# An antibody Fv against a four-helix bundle copper-binding protein from Niabella

Target sequence: METFGNRMAELLNRCAAVCDHCAAACLKEKEVELLAACIEADMACAAVCRTTALLLELGIGEQNALLLCAEVCKHCADECNKHEHDHCRACTEICNECAVECGQSAVA

Starting Fv, heavy and light chains: VH: QVQLQESGPGLVKPSETLSLTCTVSGGSLKGYLWTWIRQPPGKGLEWIGYILVAVMDWYNPSLKSRVTISVDTSKSQFSLKLSSVTAADTAVYYCATTPSRRGYSSIVMGVWGHGTTVTVSS VL: DIQMTQSPSSVSASVGDRVTITCRASQGVSSKLAWYQQKPGKAPKLLIYAANSLQSGVPSRFSGSGSGTDFTLTISSLQPEDFATYYCQQYTFMPLTFGQGTKVEIK

Modelled complex:
Amino acid sequence: METFGNRMAELLNRCAAVCDHCAAACLKEKEVELLAACIEADMACAAVCRTTALLLELGIGEQNALLLCAEVCKHCADECNKHEHDHCRACTEICNECAVECGQSAVA
Amino acid sequence: QVQLQESGPGLVKPSETLSLTCTVSGGSLKGYLWTWIRQPPGKGLEWIGYILVAVMDWYNPSLKSRVTISVDTSKSQFSLKLSSVTAADTAVYYCATTPSRRGYSSIVMGVWGHGTTVTVSS
Amino acid sequence: DIQMTQSPSSVSASVGDRVTITCRASQGVSSKLAWYQQKPGKAPKLLIYAANSLQSGVPSRFSGSGSGTDFTLTISSLQPEDFATYYCQQYTFMPLTFGQGTKVEIK
């Protein structure tokens, strides 16, 4: 990682992609009703991560975007962590990292 | 550079609330993960939770219903409250924090207090 | 919860020996794994973070390796001050969890 800001944009875009994949994979699972909260969290997290990455690149509203992203990523990680599917575990991992990194960046 | 010191009562009665304070010197509270970890006698380490000041907190689900971590920035302190204690809560309690606010080491415990022994007994 | 299982539970070794401690996660934890040293009556001390990154001030005889589920702490030439209990800790998934510890005894 060259800089913290460059690392943040890369992390956010990767998190968004993993969350989208998780939501799509959850919809194909047999007991999809048990994954509804996870799917909603994945969709919200992906959207907020992409928006935050954009705003960081533009230098607009950065602190507020990072705070919202931290909250949404934590919620997503908590929801996905309830499930043992590989896609949920991958989402949990990156969302945990993203929540802490966004929160630290927002107050640093 | 940052130094941590736990304080609080060493003896707590069953069903009461365990309350500990960690005093932080030599640095700002913002951006670090302010953590409580405990170690029952002769046993391993258990993460209780950590807090990112003014942002959010995380708790071990096994303790979440009984635990609160809070911060008093004016006193450079963060605290632990653990309600409804039993003998199983007897342990050495450590406060700890991360060595930096960013990068790959920002979420591991690189700075520790000395630990304080809490015994839960009638 | 991710269970971290260390092997061996204890080891007796002579000064100068190479000591290897392993840590196995019940599920993959990528490279977000730390190693701590704890001497009797003292707080743990961070040795390694991110599986293989040496913390500032830690002697270079300590090294870490591994990813996913299997991790190793190596002490290349054991010194008298290295007798302690060593713990691995994963920080990929909540709750953060520690291994049960490996006691290194000098003999």

The site lay mainly on the target's helices. Heavy CDR-H2 covered target Leu67, Ala70, Lys74 and Val100, while CDR-H1 and CDR-H3 hydrogen bonded to target Gln104. Light CDR-L1 and CDR-L3 faced a polar patch formed by target Asn81, Arg89, Thr92, Glu93, Asn96 and Glu97.

All structures were modelled, and every effect on binding was predicted from those models rather than measured. Each variant was compared with the parent sequence, meaning the best design up to that point. Numbering is sequential along each chain, and binder residues are labelled heavy or light.

## CDR-L3 and CDR-H2

With leucine in place of light Phe93, predicted affinity decreased. The phenyl ring had rested against target Arg89, Thr92 and Glu93. Leucine no longer reached the arginine, and the neighboring light Thr92 lost its backbone hydrogen bond to target Asn96.

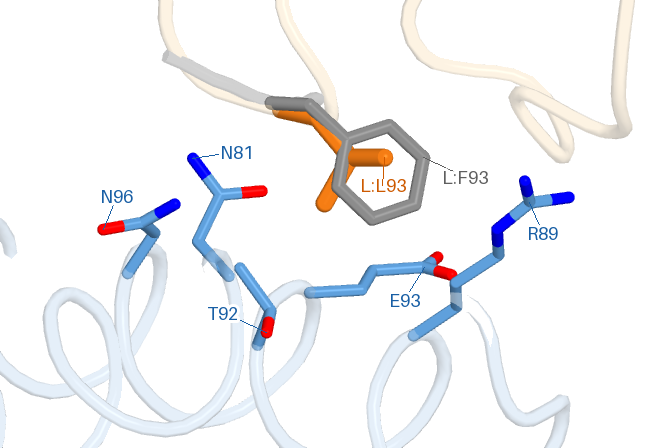
Leucine (orange) in place of light Phe93 (gray), with target Arg89, Thr92 and Glu93 in blue. These views use one predicted model apiece and draw its polar contacts as dashes; only those that persist from model to model count as bonds in the text.

Histidine in place of heavy Met56 was computed to be strongly unfavorable. Methionine had lain against target Ala70 and Lys74, whereas histidine kept Lys74 but traded Ala70 for Glu71. Heavy Val55 also shifted from target Leu67 to target Gly103. A rigid, polar ring may have suited this partly nonpolar surface poorly.

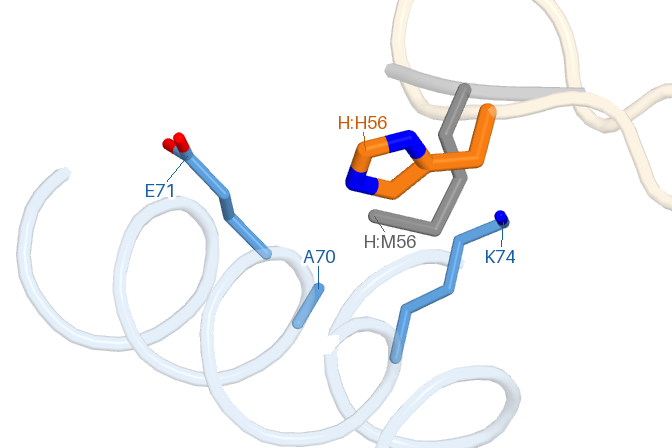
Histidine in place of heavy Met56, beside target Ala70, Glu71 and Lys74.

Glutamate in place of light Phe93 brought a large decrease in predicted affinity. It formed a salt bridge with target Arg89 but gave up the ring's packing, and the hydrogen bonds from light Ser30 to target Glu93 and light Thr92 to target Asn96 disappeared. An exposed ion pair apparently could not make up for these losses.

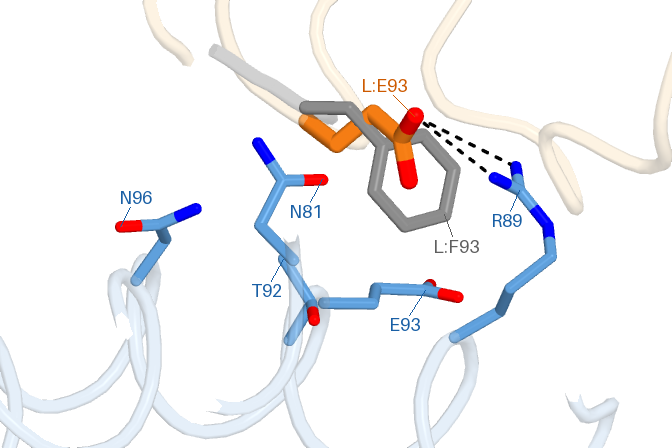
Glutamate in place of light Phe93, near target Arg89, Thr92 and Glu93.

Predicted affinity increased with leucine in place of heavy Met56. Leucine retained the contacts with target Ala70 and Lys74 and added Glu71. Its branched, nonpolar side chain probably fitted the helix surface more closely. The mutation entered the parent sequence.

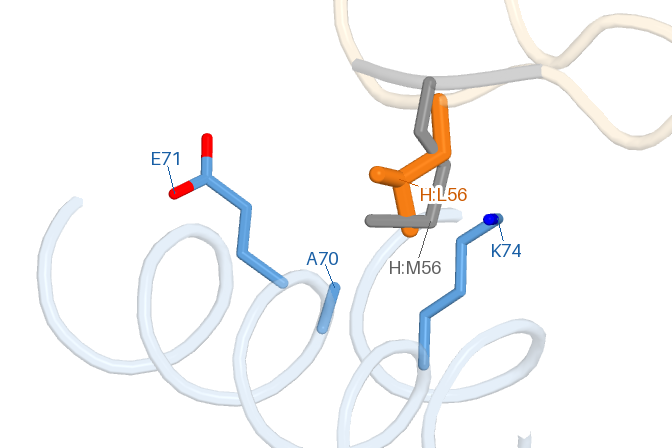
Leucine in place of heavy Met56, beside target Ala70, Glu71 and Lys74.

Phenylalanine in place of light Met94 left predicted affinity essentially unchanged. The ring settled against target Asn96, but the position's backbone hydrogen bond to target Asn81 was lost, so the two effects may have cancelled. Methionine stayed.

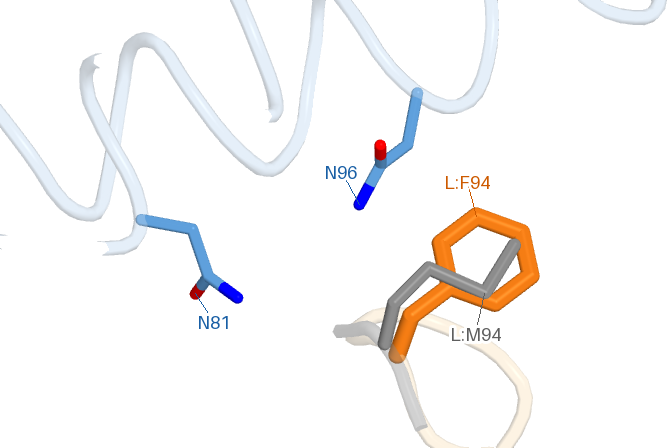
Phenylalanine in place of light Met94, with target Asn81 and Asn96.

## CDR-L2 and the base of CDR-H3

Glycine in place of light Asn52 was computed to be neutral and was not kept. Neither residue made a lasting contact with the target from this CDR-L2 position.

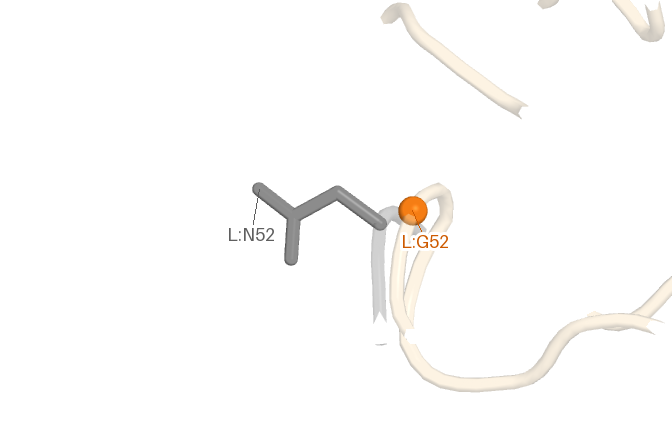
Glycine in place of light Asn52, with no target residue close enough to show.

Asparagine in place of heavy Thr98 was computed to be favorable. Neither side chain held a stable contact with the target, but contacts changed farther along CDR-H3. Heavy Gly103 gained a backbone hydrogen bond to target Gln104 as heavy Ser106 lost its own, and heavy Tyr104 came to lie against target Asn96 and Glu97. The mutation probably acted by reshaping the loop, and it was carried forward.

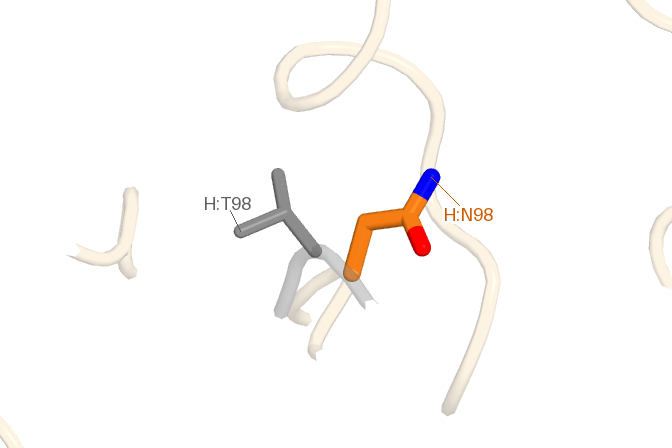
Asparagine in place of heavy Thr98, with no target residue close enough to show.

## Around target Lys74 and Arg89

Predicted affinity held level with glutamate in place of heavy Trp58. Tryptophan had packed against target Lys74 and Val100. Glutamate instead made a salt bridge with the lysine, while sitting near the like charge of target Asp78. The attraction may have just offset the repulsion and lost packing. The parent sequence kept tryptophan.

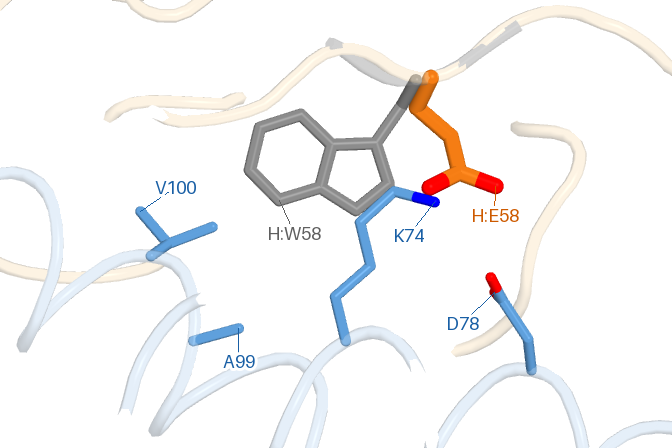
Glutamate in place of heavy Trp58, near target Lys74, Asp78 and Val100.

Leucine in place of light Phe93, now in the parent sequence carrying heavy Leu56 and Asn98, again decreased predicted affinity. It kept target Thr92 but lost Arg89. Light Ser30 and Thr92 lost hydrogen bonds to the target, which a new backbone bond from heavy Tyr104 to target Glu101 did not appear to compensate.

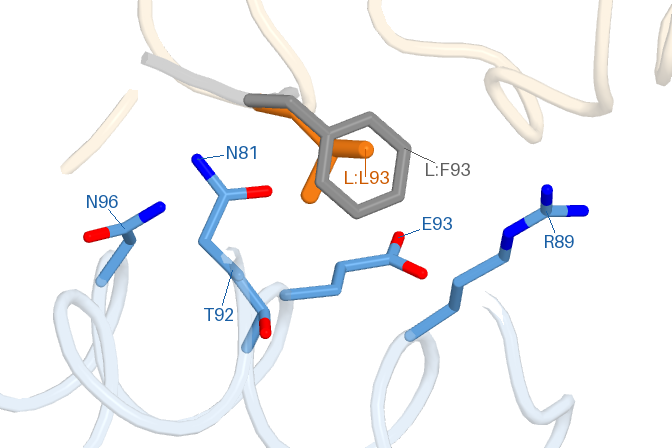
Leucine in place of light Phe93, near target Arg89, Thr92 and Asn96.

Lysine in place of light Gly28 had no clear effect on predicted affinity and was not adopted. The hydrogen bond to target Arg89 came from the backbone and survived the new side chain, although light Thr92 lost its bond to target Asn96.

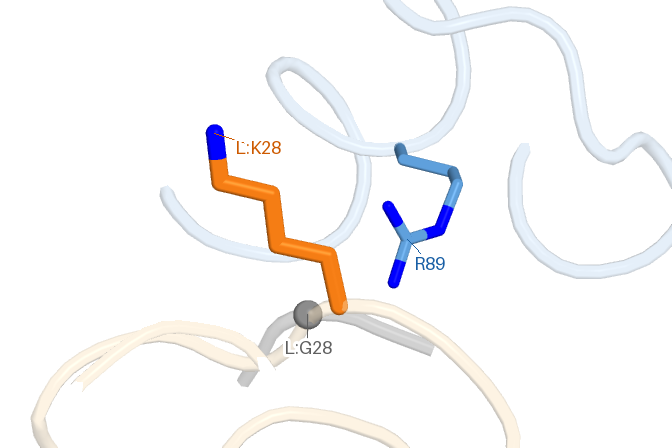
Lysine in place of light Gly28, beside target Arg89.

## CDR-H3 and CDR-L3

Predicted affinity decreased sharply with phenylalanine in place of heavy Ser106. Serine had hydrogen bonded to target Gln104, and the ring could only press against it. This suggested that the position needed a small polar side chain able to pair with the glutamine's amide.

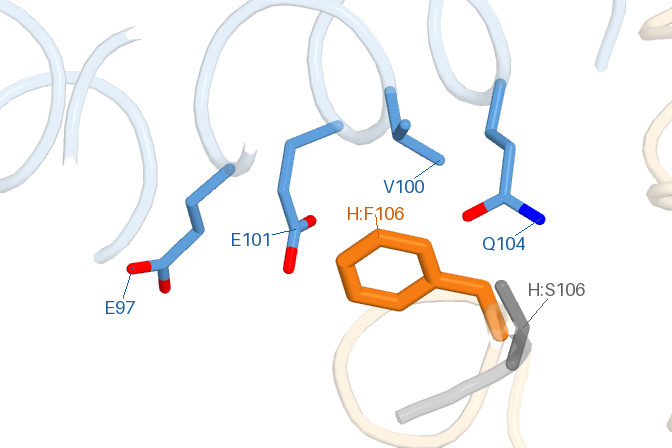
Phenylalanine in place of heavy Ser106, near target Val100, Glu101 and Gln104.

Arginine in place of light Phe93 was computed to be unfavorable. It still lay against target Arg89, but brought a positive charge close to it and lost contact with target Thr92. Light Thr92 gained a hydrogen bond to target Glu93, apparently too little to compensate.

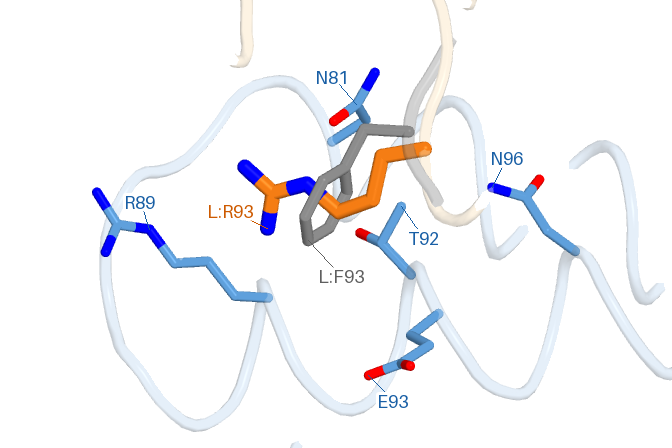
Arginine in place of light Phe93, near target Arg89, Thr92 and Glu93.

Phenylalanine in place of light Met94, tried again with heavy Asn98 present, increased predicted affinity. This time the ring packed against target Asn96 while the backbone hydrogen bond to target Asn81 persisted. Heavy Asp57 also gained a backbone bond to target Lys74. The rearranged CDR-H3 may have allowed the added packing without the earlier cost. This variant became the parent sequence.

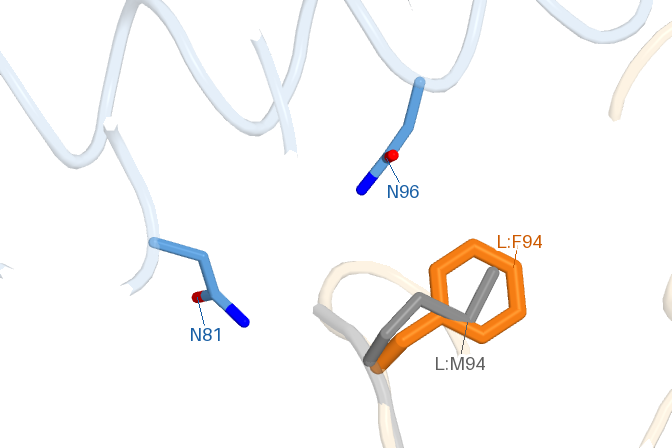
Phenylalanine in place of light Met94, with target Asn81 and Asn96.

Serine in place of heavy Tyr104 decreased predicted affinity. Tyrosine had covered target Asn96, Glu97 and Val100, while serine merely grazed Glu101. Contacts made by heavy Leu56, heavy Asp57 and light Lys32 also dropped away, suggesting that the large ring helped seat both chains.

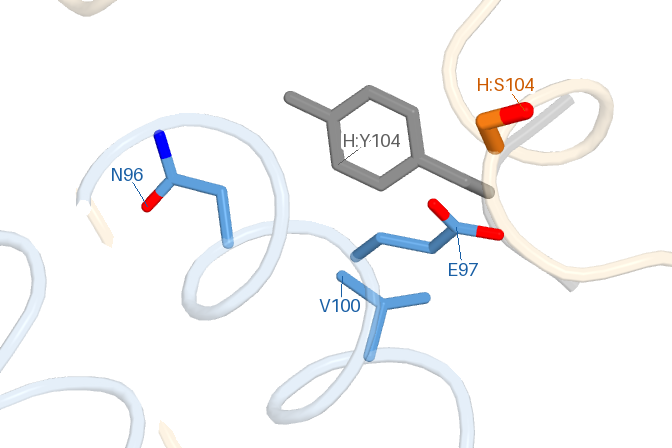
Serine in place of heavy Tyr104, near target Asn96, Glu97 and Val100.

## The light chain at target Arg89 and Glu93

Tyrosine in place of light Phe93 was computed to be neutral. It preserved the packing against target Arg89 and Thr92 and added a hydrogen bond to the arginine's backbone. The aromatic ring seemed to matter more than the hydroxyl, and phenylalanine was retained.

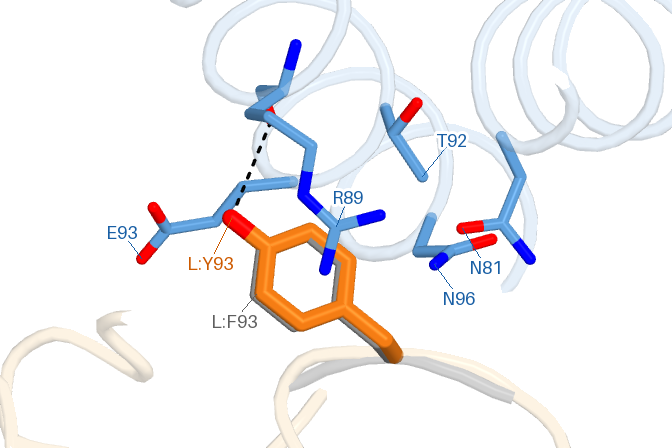
Tyrosine in place of light Phe93, near target Arg89 and Thr92.

With threonine in place of light Ser30, predicted affinity was about the same. Both residues hydrogen bonded to target Glu93, and threonine's extra packing against it brought no evident benefit. Serine stayed.

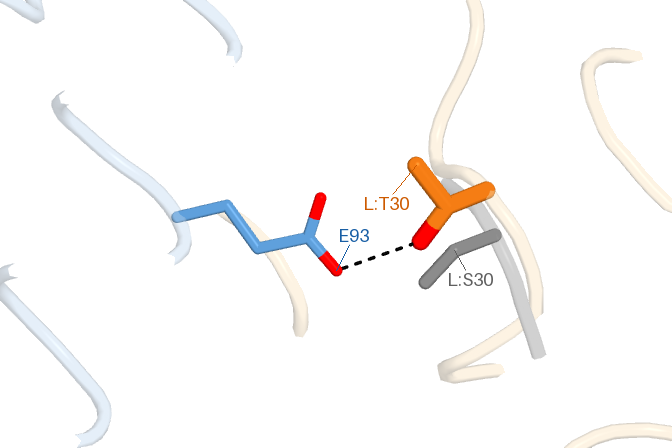
Threonine in place of light Ser30, beside target Glu93.

## The tip of CDR-H3

Histidine in place of heavy Gly103 caused a large decrease in predicted affinity. The backbone hydrogen bond to target Gln104 vanished, and histidine only brushed target Arg7. Heavy Arg101 and Ile107 picked up packing, but heavy Val55, Leu56 and Asp57 all lost contacts, so the disturbance extended into CDR-H2.

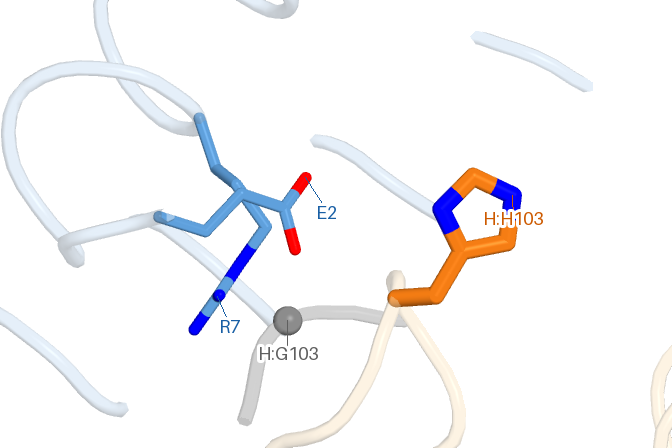
Histidine in place of heavy Gly103, with target Glu2 and Arg7 and the old binder overlaid on the new pose.

Alanine in place of heavy Gly103 was computed to be strongly unfavorable. It made no lasting target contact, and both the bond to target Gln104 and the same CDR-H2 contacts were lost. Since even a methyl group had this effect, the loop probably relied on a backbone conformation or close approach available only to glycine.

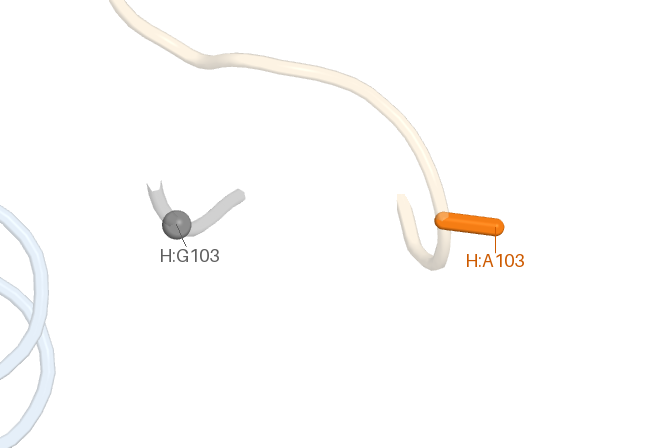
Alanine in place of heavy Gly103, with the old binder overlaid on the new pose and no target residue close enough to show.

## The resulting interface

The best design carried leucine in place of heavy Met56, asparagine in place of heavy Thr98 and phenylalanine in place of light Met94. Its predicted affinity was far higher than that of the starting Fv, and its interface was modelled with confidence.

Final sequence: VH: QVQLQESGPGLVKPSETLSLTCTVSGGSLKGYLWTWIRQPPGKGLEWIGYILVAVLDWYNPSLKSRVTISVDTSKSQFSLKLSSVTAADTAVYYCATNPSRRGYSSIVMGVWGHGTTVTVSS VL: DIQMTQSPSSVSASVGDRVTITCRASQGVSSKLAWYQQKPGKAPKLLIYAANSLQSGVPSRFSGSGSGTDFTLTISSLQPEDFATYYCQQYTFFPLTFGQGTKVEIK

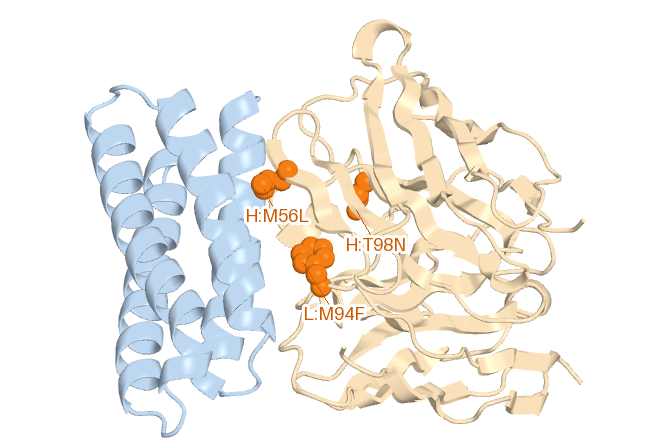
The whole final complex, with the target in pale blue, the binder in pale orange and the mutated side chains as orange spheres.

The predictions favored aromatic rings lying across the target's polar helical surface: phenylalanine or tyrosine at light 93 over target Arg89 and Thr92, tyrosine at heavy 104 over target Asn96, Glu97 and Val100, and, once heavy Asn98 was present, phenylalanine at light 94 against target Asn96. They also favored leucine at heavy 56 against target Ala70, Glu71 and Lys74. Target Gln104 was best met by glycine at heavy 103 and a small hydrogen-bonding serine at heavy 106, with asparagine at heavy 98 probably shaping the loop. Light 28, 30 and 52 and heavy 58 tolerated the mutations tried.

The predictions argued against adding a side chain at heavy 103, a bulky nonpolar ring at heavy 106, histidine at heavy 56, a small residue at heavy 104, and aliphatic or charged residues at light 93. Trading an aromatic ring for a salt bridge never increased predicted affinity.